Mutating a minibinder against the VHS domain of GGA2

The starting design was a 77-residue minibinder modelled against the VHS domain of human GGA2. Its first helix lay across a mostly helical target surface, a loop rich in aromatic residues and glycine continued the interface, and its second helix added a little contact.

Target sequence: ATDPSMSEQDWSAIQNFCEQVNTDPNGPTHAPWLLAHKIQSPQEKEALYALTVLEMCMNHCGEKFHSEVAKFRFLNELIKVLSPKYLGSWATGKVKGRVIEILFSWTVWFPEDIKIRDAYQMLKKQGIIKQ

Starting binder: MTEKERKELISAAISFETESAYFFKFVRDAAKNGNYFFVGGGFSAEDFEKELKEEAEEVEKSYKKLIAAIKKVLKNQ

Predicted starting complex, target first:
């Protein structure tokens, strides 16, 4: 069940995190590393929260953050959540669904990111993403 | 040391930590799987080599920045 108190705290914390990424010279390089770790959490709530933060940062953080997320070293960490060889055997359907949703949205809103497109297309070819 | 030198040292240390953590994870994953797993079941040997070289260069760059920051502090002691 949803916790309204957590939701308010979550949105405030997300805004603060995005601001820190934008103002800290190491934020764009360090933040994707931190987010990848939390996205791979066995705790569904933590993973979903981190995915929301990732989505917010990709939409509201600068070009340097964007370029770090569009690297295979980061995209691979998202793909592990979907892959039966790695985390896909135990990651929940809700977490997997959010990862697929976010990757698809990036192919639509950031079509110039060749590595994102390639990652999404290959997941489709392998049957991990239907459609 | 000056406040500017302290900030530069901390920044360089964080950068090195991040780059080396990524690199270690890349190498561990490759050793586990025999290839860097993603995008169509892995890269060609050539593509894997390219990614490995790029990641190693980022670690080296961050290390050099850290060493330079340390040397500045030692010079001003």
């Amino acid at each position: 069940a949803t916790d309204p108190s957590m939701s308010e705290q979550d949105w405030s914390a997300i805004q603060n995190f995005c601001e820190q990424v934008n103002t800290d010279p190491n934020g764009p390089t360090h933040a994707p590393w931190l987010l990848a770790h939390k996205i791979q959490s066995p705790q569904e709530k933590e993973a979903l929260y981190a995915l929301t933060v990732l989505e917010m940062c990709m939409n509201h953080c600068g070009e340097k953050f964007h370029s770090e997320v569009a690297k295979f070293r980061f995209l691979n960490e998202l793909i592990k959540v979907l892959s039966p060889k790695y985390l896909g055997s135990w990651a929940t359907g809700k977490v997997k669904g959010r990862v697929i949703e976010i990757l698809f949205s990036w192919t639509v809103w950031f079509p110039e990111d060749i590595k994102i497109r390639d990652a999404y297309q290959m997941l489709k070819k392998q049957g991990i993403i239907k459609q | 040391m000056t406040e500017k030198e302290r900030k530069e040292l901390i920044s360089a240390a964080i950068s090195f930590e991040t780059e080396s953590a990524y690199f270690f994870k890349f190498v561990r994953d490759a050793a586990k799987n025999g290839n860097y797993f993603f995008v169509g079941g892995g890269f060609s040997a050539e593509d894997f080599e390219k990614e490995l070289k790029e990641e190693a260069e980022e670690v080296e760059k961050s290390y050099k920045k850290l060493i330079a920051a340390i040397k500045k502090v030692l010079k001003n002691q």

On the binder's first helix, Ala21, Tyr22 and Lys25 rested against the target's Trp33, while Glu19, Lys25 and Asp29 formed salt bridges with the target's Arg73, Glu77 and Lys80, respectively. The binder's loop reached target residues including Phe72, Asn76, Ile79 and Met122.

All structures and outcomes here were computed, with the predicted interface scored rather than measured. Each mutant was made from the running best and compared with it, and every mutation was in the binder.

D29I/G40L changed Asp29, which paired with the target's Lys80 but lay near its like-charged Glu77, and Gly40, which grazed its Gln126. The mutant was predicted to bind far more weakly. It could not be placed reliably on the target. Losing the salt bridge or crowding the loop might have been responsible, but the two were not separated.

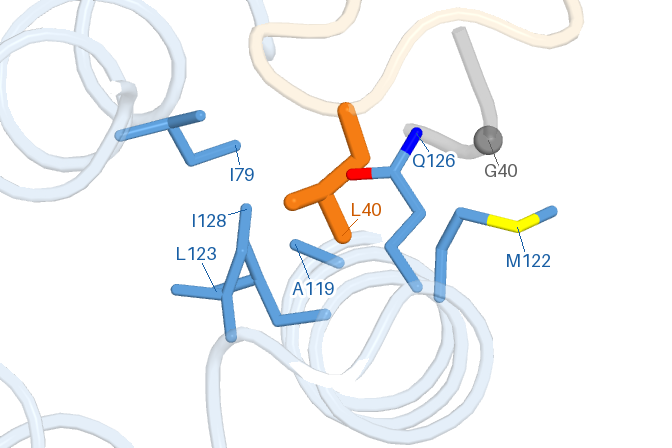
G40L, laid onto the earlier design's pose near the target's Ile79, Met122 and Gln126, with the old side chain gray, the new one orange and target residues blue. These views use one predicted model apiece and draw its polar contacts as dashes; a bond that most other predictions lack is treated as absent in the text.

I14Q/G40H altered Ile14, which leaned against the target's Asn26, along with the same glycine. Predicted affinity was essentially unchanged. Gln14 only brushed Asn26, and His40 skimmed the target's Met122, so neither offered much of a new hold. The starting design remained the running best.

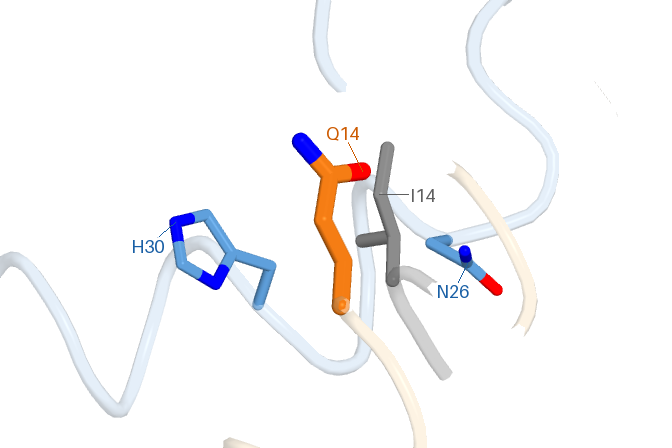
I14Q beside the target's Asn26 and His30.

G41R/G42P replaced two loop glycines, the first just reaching the target's Gln126 and the second making no lasting contact. This mutant was predicted to bind more tightly and became the running best. Arg41 lay against the target's Met122, while Pro42 stayed clear. The binder's Phe38 gained the target's Leu75 and Lys115, and its Phe37 backbone bonded to the target's Asn76, although the binder's Asn33 lost contacts. The pair may have settled the loop into a better fit, but neither can take the credit alone.

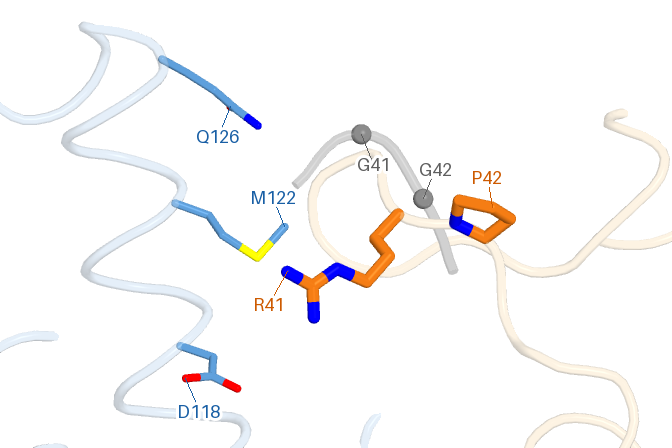
G41R/G42P near the target's Asp118, Met122 and Gln126.

E19F changed a glutamate that sat near the target's Glu68 and formed a salt bridge with its Arg73. The calculation strongly disfavored it. Phe19 rested against the target's Thr29 and Arg73, and the binder's Glu58 picked up a bridge to that arginine. Apparently neither made up for the original charge pair.

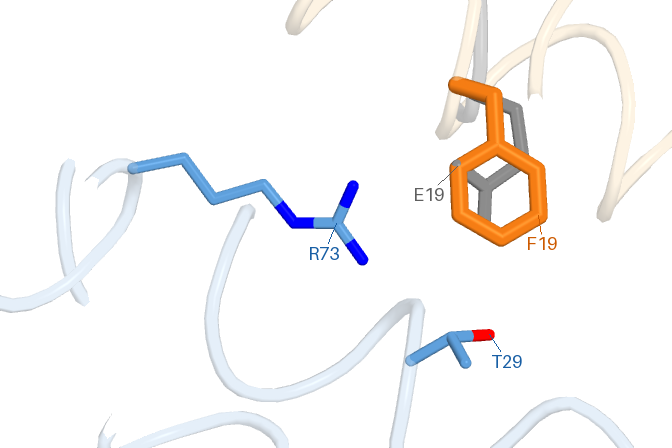
E19F with the target's Thr29 and Arg73.

F43V exchanged a loop phenylalanine that lay against the target's Phe72. Predicted affinity decreased sharply. Val43 made no persistent contact, and the binder's Phe38 lost the target's Lys115. Valine was probably too short to replace the ring-to-ring contact.

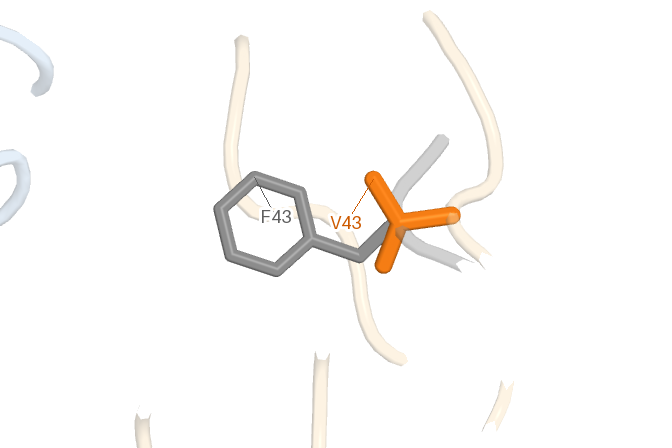
F43V, with the old binder laid onto the new pose and no target residue close enough to draw.

G40P altered a glycine that by then had no regular partner on the target. The mutant was predicted to bind much worse. Pro40 had none either, but the neighboring Val39 lost the target's Ala119 and Met122. Since histidine had been tolerated here in an earlier pair, the likely problem was proline's restricted backbone displacing the loop.

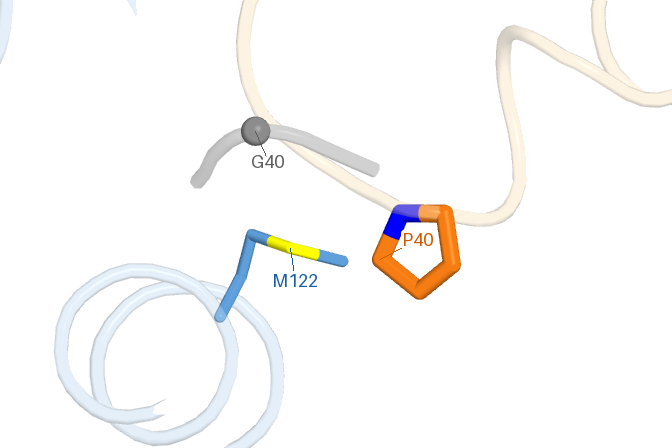
G40P near the target's Met122, with the old binder laid onto the new pose.

S11W replaced a serine that hydrogen-bonded to the target's Asn26 through both side chain and backbone. It was inferior by the score. Trp11 kept the backbone bond and covered the target's Asp24 and Asn26, but lost the side-chain bond. A bulky ring may be a poor match for this polar target loop.

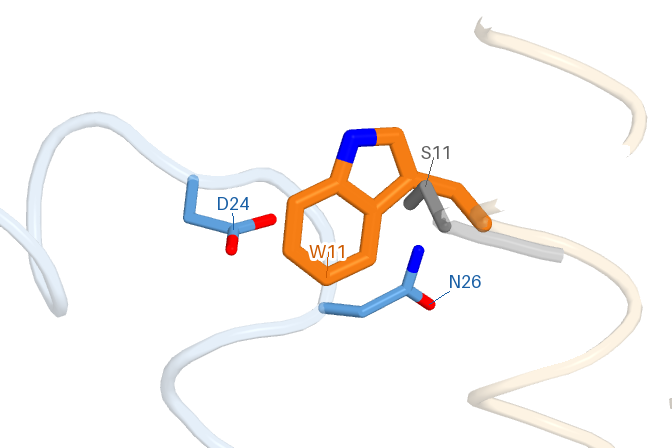
S11W with the target's Asp24 and Asn26.

Y22W changed a tyrosine that lay against the target's Trp33 and Arg73 and hydrogen-bonded to the Trp33 backbone. Predicted affinity increased, and the mutation was carried forward. Trp22 gave up the hydrogen bond but kept both neighbors and added the target's Phe74 and Glu77. The larger indole ring probably filled the space between the target's helices more completely.

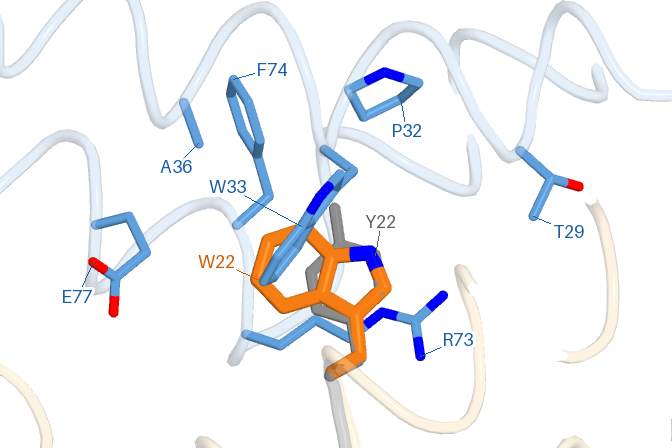
Y22W among the target's Trp33, Arg73, Phe74 and Glu77.

F37V altered a loop residue whose backbone hydrogen-bonded to the target's Asn76. The calculation rated it about level with the running best, which stayed in place. Val37 kept the bond, suggesting that the backbone mattered more here than the side chain.

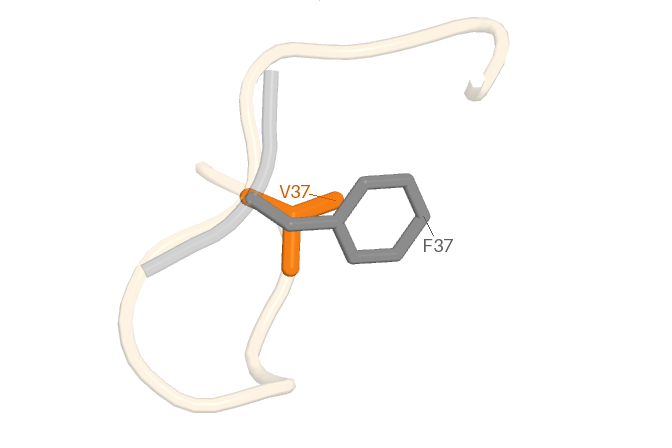
F37V, with no target residue close enough to draw.

Y36E replaced a tyrosine that also hydrogen-bonded to the target's Asn76. The mutant was predicted to bind more weakly. Glu36 formed a salt bridge with the target's Lys85 instead, while the binder's Val39 lost the target's Met122, Leu123 and Gln126. The new charge pair may have drawn the loop away from more valuable nonpolar contacts.

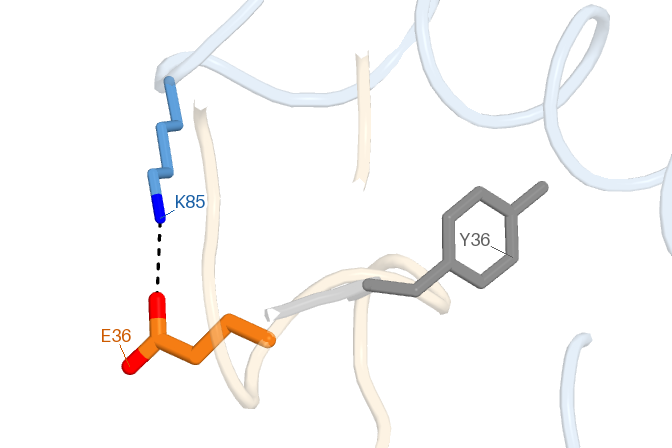
Y36E and the target's Lys85, with the old binder laid onto the new pose.

W22F changed the tryptophan nestled among the target's Trp33, Arg73, Phe74 and Glu77. It was far inferior by the score. No dependable binding arrangement emerged. Phenylalanine has neither tryptophan's breadth nor tyrosine's hydroxyl, so being aromatic was apparently not enough.

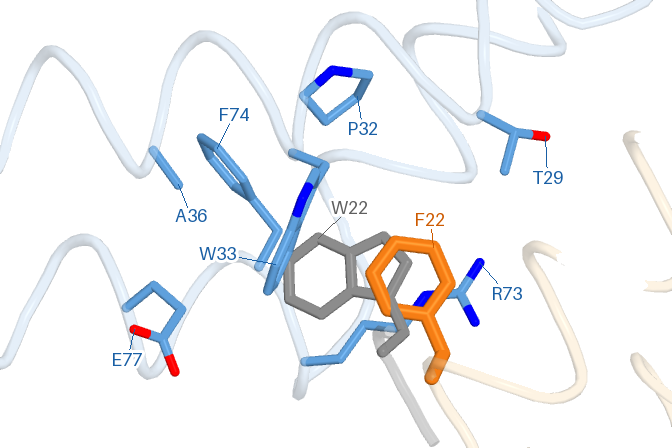
W22F amid the target's Trp33, Arg73, Phe74 and Glu77.

W22Y/V39L altered that tryptophan together with Val39, which sat against the target's Ala119, Met122 and Leu123 and bonded through its backbone to Gln126. Predicted affinity decreased greatly. Tyr22 regained its hydrogen bond but lost the target's Phe74 and Glu77, while Leu39 traded the target's Ala119 for Ile79. Undoing Y22W probably explained some of the drop, leaving the leucine's share unknown.

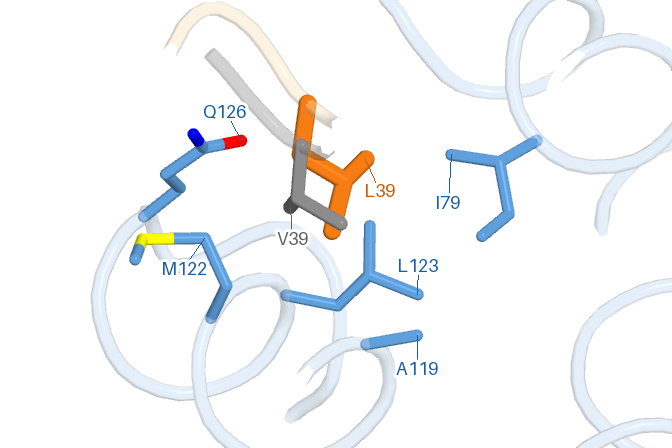
V39L among the target's Ile79, Ala119, Met122, Leu123 and Gln126.

S15T replaced a serine on the first helix that lightly touched the target's Asn26. The calculation favored this mutant, making it the running best. Thr15 brushed the target's Asn26 and Thr29, and the binder's Ile14 settled against Asn26, although Ser11 lost its hydrogen bonds there. These small, opposing shifts do not clearly explain the gain.

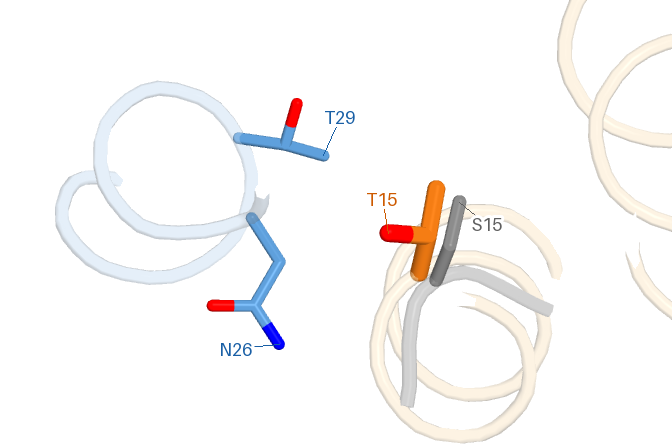
S15T beside the target's Asn26 and Thr29.

I14Y/E55Y changed Ile14, which rested on the target's Asn26 and His30, and Glu55 of the second helix, which just reached the target's Arg73. The pair was predicted to bind far worse. Tyr14 kept only His30, Tyr55 lay against Arg73, and the binder's Thr18 and Tyr36 lost their hydrogen bonds to the target. Either ring could have shifted the binder.

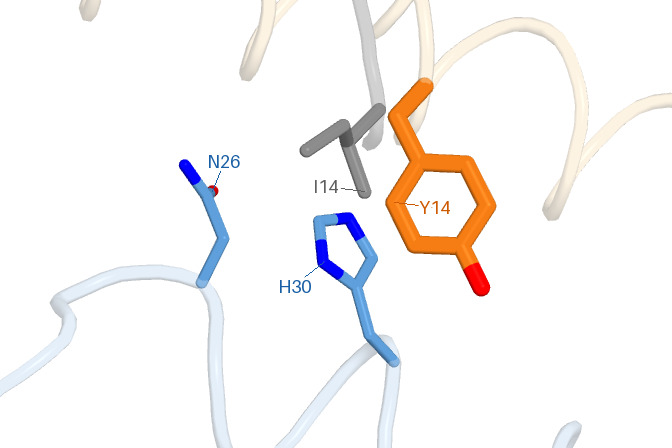
I14Y with the target's Asn26 and His30.

F38L exchanged a phenylalanine surrounded by the target's Phe72, Leu75, Asn76, Ile79, Lys115 and Ala119. The mutant was heavily disfavored by the calculation. Leu38 only grazed Asn76 and Ile79, and the flanking binder residues lost their backbone bonds to the target. The ring likely both filled this largely nonpolar site and held the loop in position.

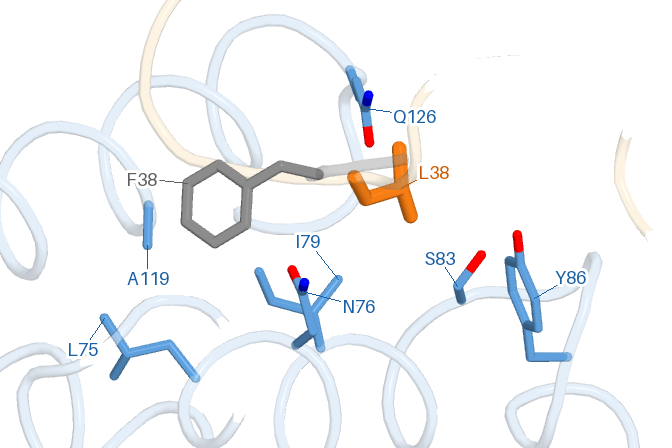
F38L near the target's Leu75, Asn76, Ile79 and Ala119.

V39M altered the valine on the target's Ala119, Met122 and Leu123. It was predicted to bind worse. Met39 kept those partners and added the target's Ile79, but lost the backbone bond to Gln126, while the binder's Trp22, Asp29 and Phe38 each lost contact with a partner. A longer side chain may have propped the binder out of place.

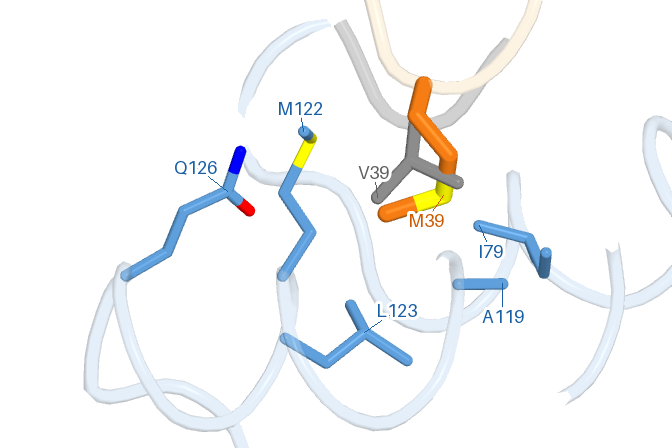
V39M among the target's Ile79, Ala119, Met122, Leu123 and Gln126.

T18H/F43W replaced Thr18, which touched the target's Thr29 and Trp33 and hydrogen-bonded to its His30, and Phe43, the partner of its Phe72. Predicted affinity decreased steeply. His18 bonded to the Thr29 backbone instead and Trp43 still met Phe72, but the binder's Ile14, Phe37 and Val39 lost contacts. Extra bulk at either position may have disturbed the fit.

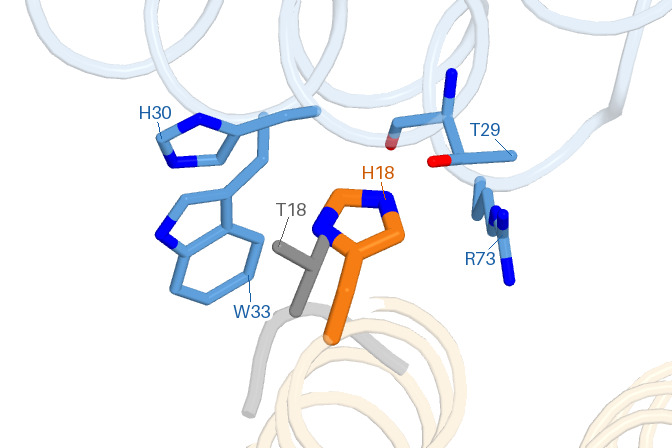
T18H with the target's Thr29, His30, Trp33 and Arg73.

W22F was then made with Thr15 present, again changing the tryptophan that touched the target's Trp33, Arg73, Phe74 and Glu77. The mutant was predicted to bind much more weakly. As before, its placement was uncertain, supporting the inference that a plain phenyl ring cannot hold this site.

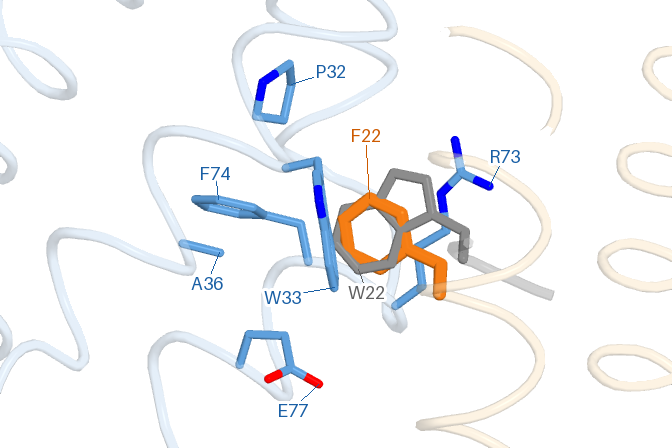
W22F near the target's Trp33, Ala36, Arg73, Phe74 and Glu77.

The best design overall carried S15T/Y22W/G41R/G42P. It was predicted to bind far more tightly than the starting design, with a confidently modelled interface.

Final binder: MTEKERKELISAAITFETESAWFFKFVRDAAKNGNYFFVGRPFSAEDFEKELKEEAEEVEKSYKKLIAAIKKVLKNQ

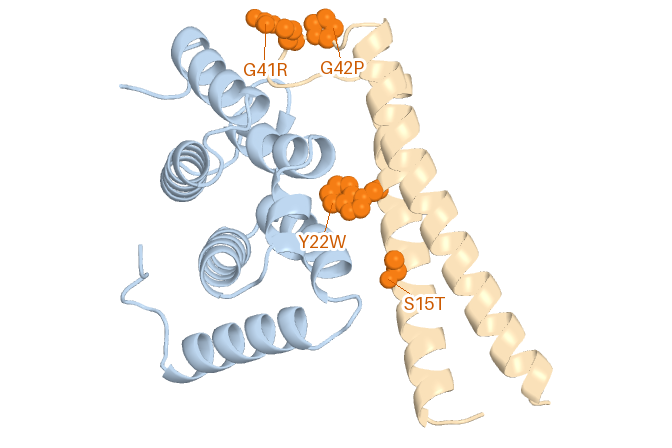
The whole final complex, with the target pale blue, the binder pale orange and side chains that differ from the start as orange spheres.

For this target, the predictions favored two anchoring regions. On the binder's first helix, they favored tryptophan at 22 against the target's Trp33 and Phe74, a glutamate at 19 to meet the target's Arg73, and threonine at 15. In the binder's loop, they favored phenylalanine at 38 in the nonpolar site, a compact valine at 39, an aromatic ring at 43 against the target's Phe72, and the Arg41/Pro42 pair. Tyrosine suited position 36 better than glutamate, while 37 seemed to contribute mainly its backbone.

The calculations argued against shrinking the aromatic anchors, putting proline at 40, lengthening the side chain at 39, or placing bulky rings at 11 and 19. New contacts were often outweighed by losses nearby, so the predictions favored side chains that filled their own sites while leaving the main anchors seated.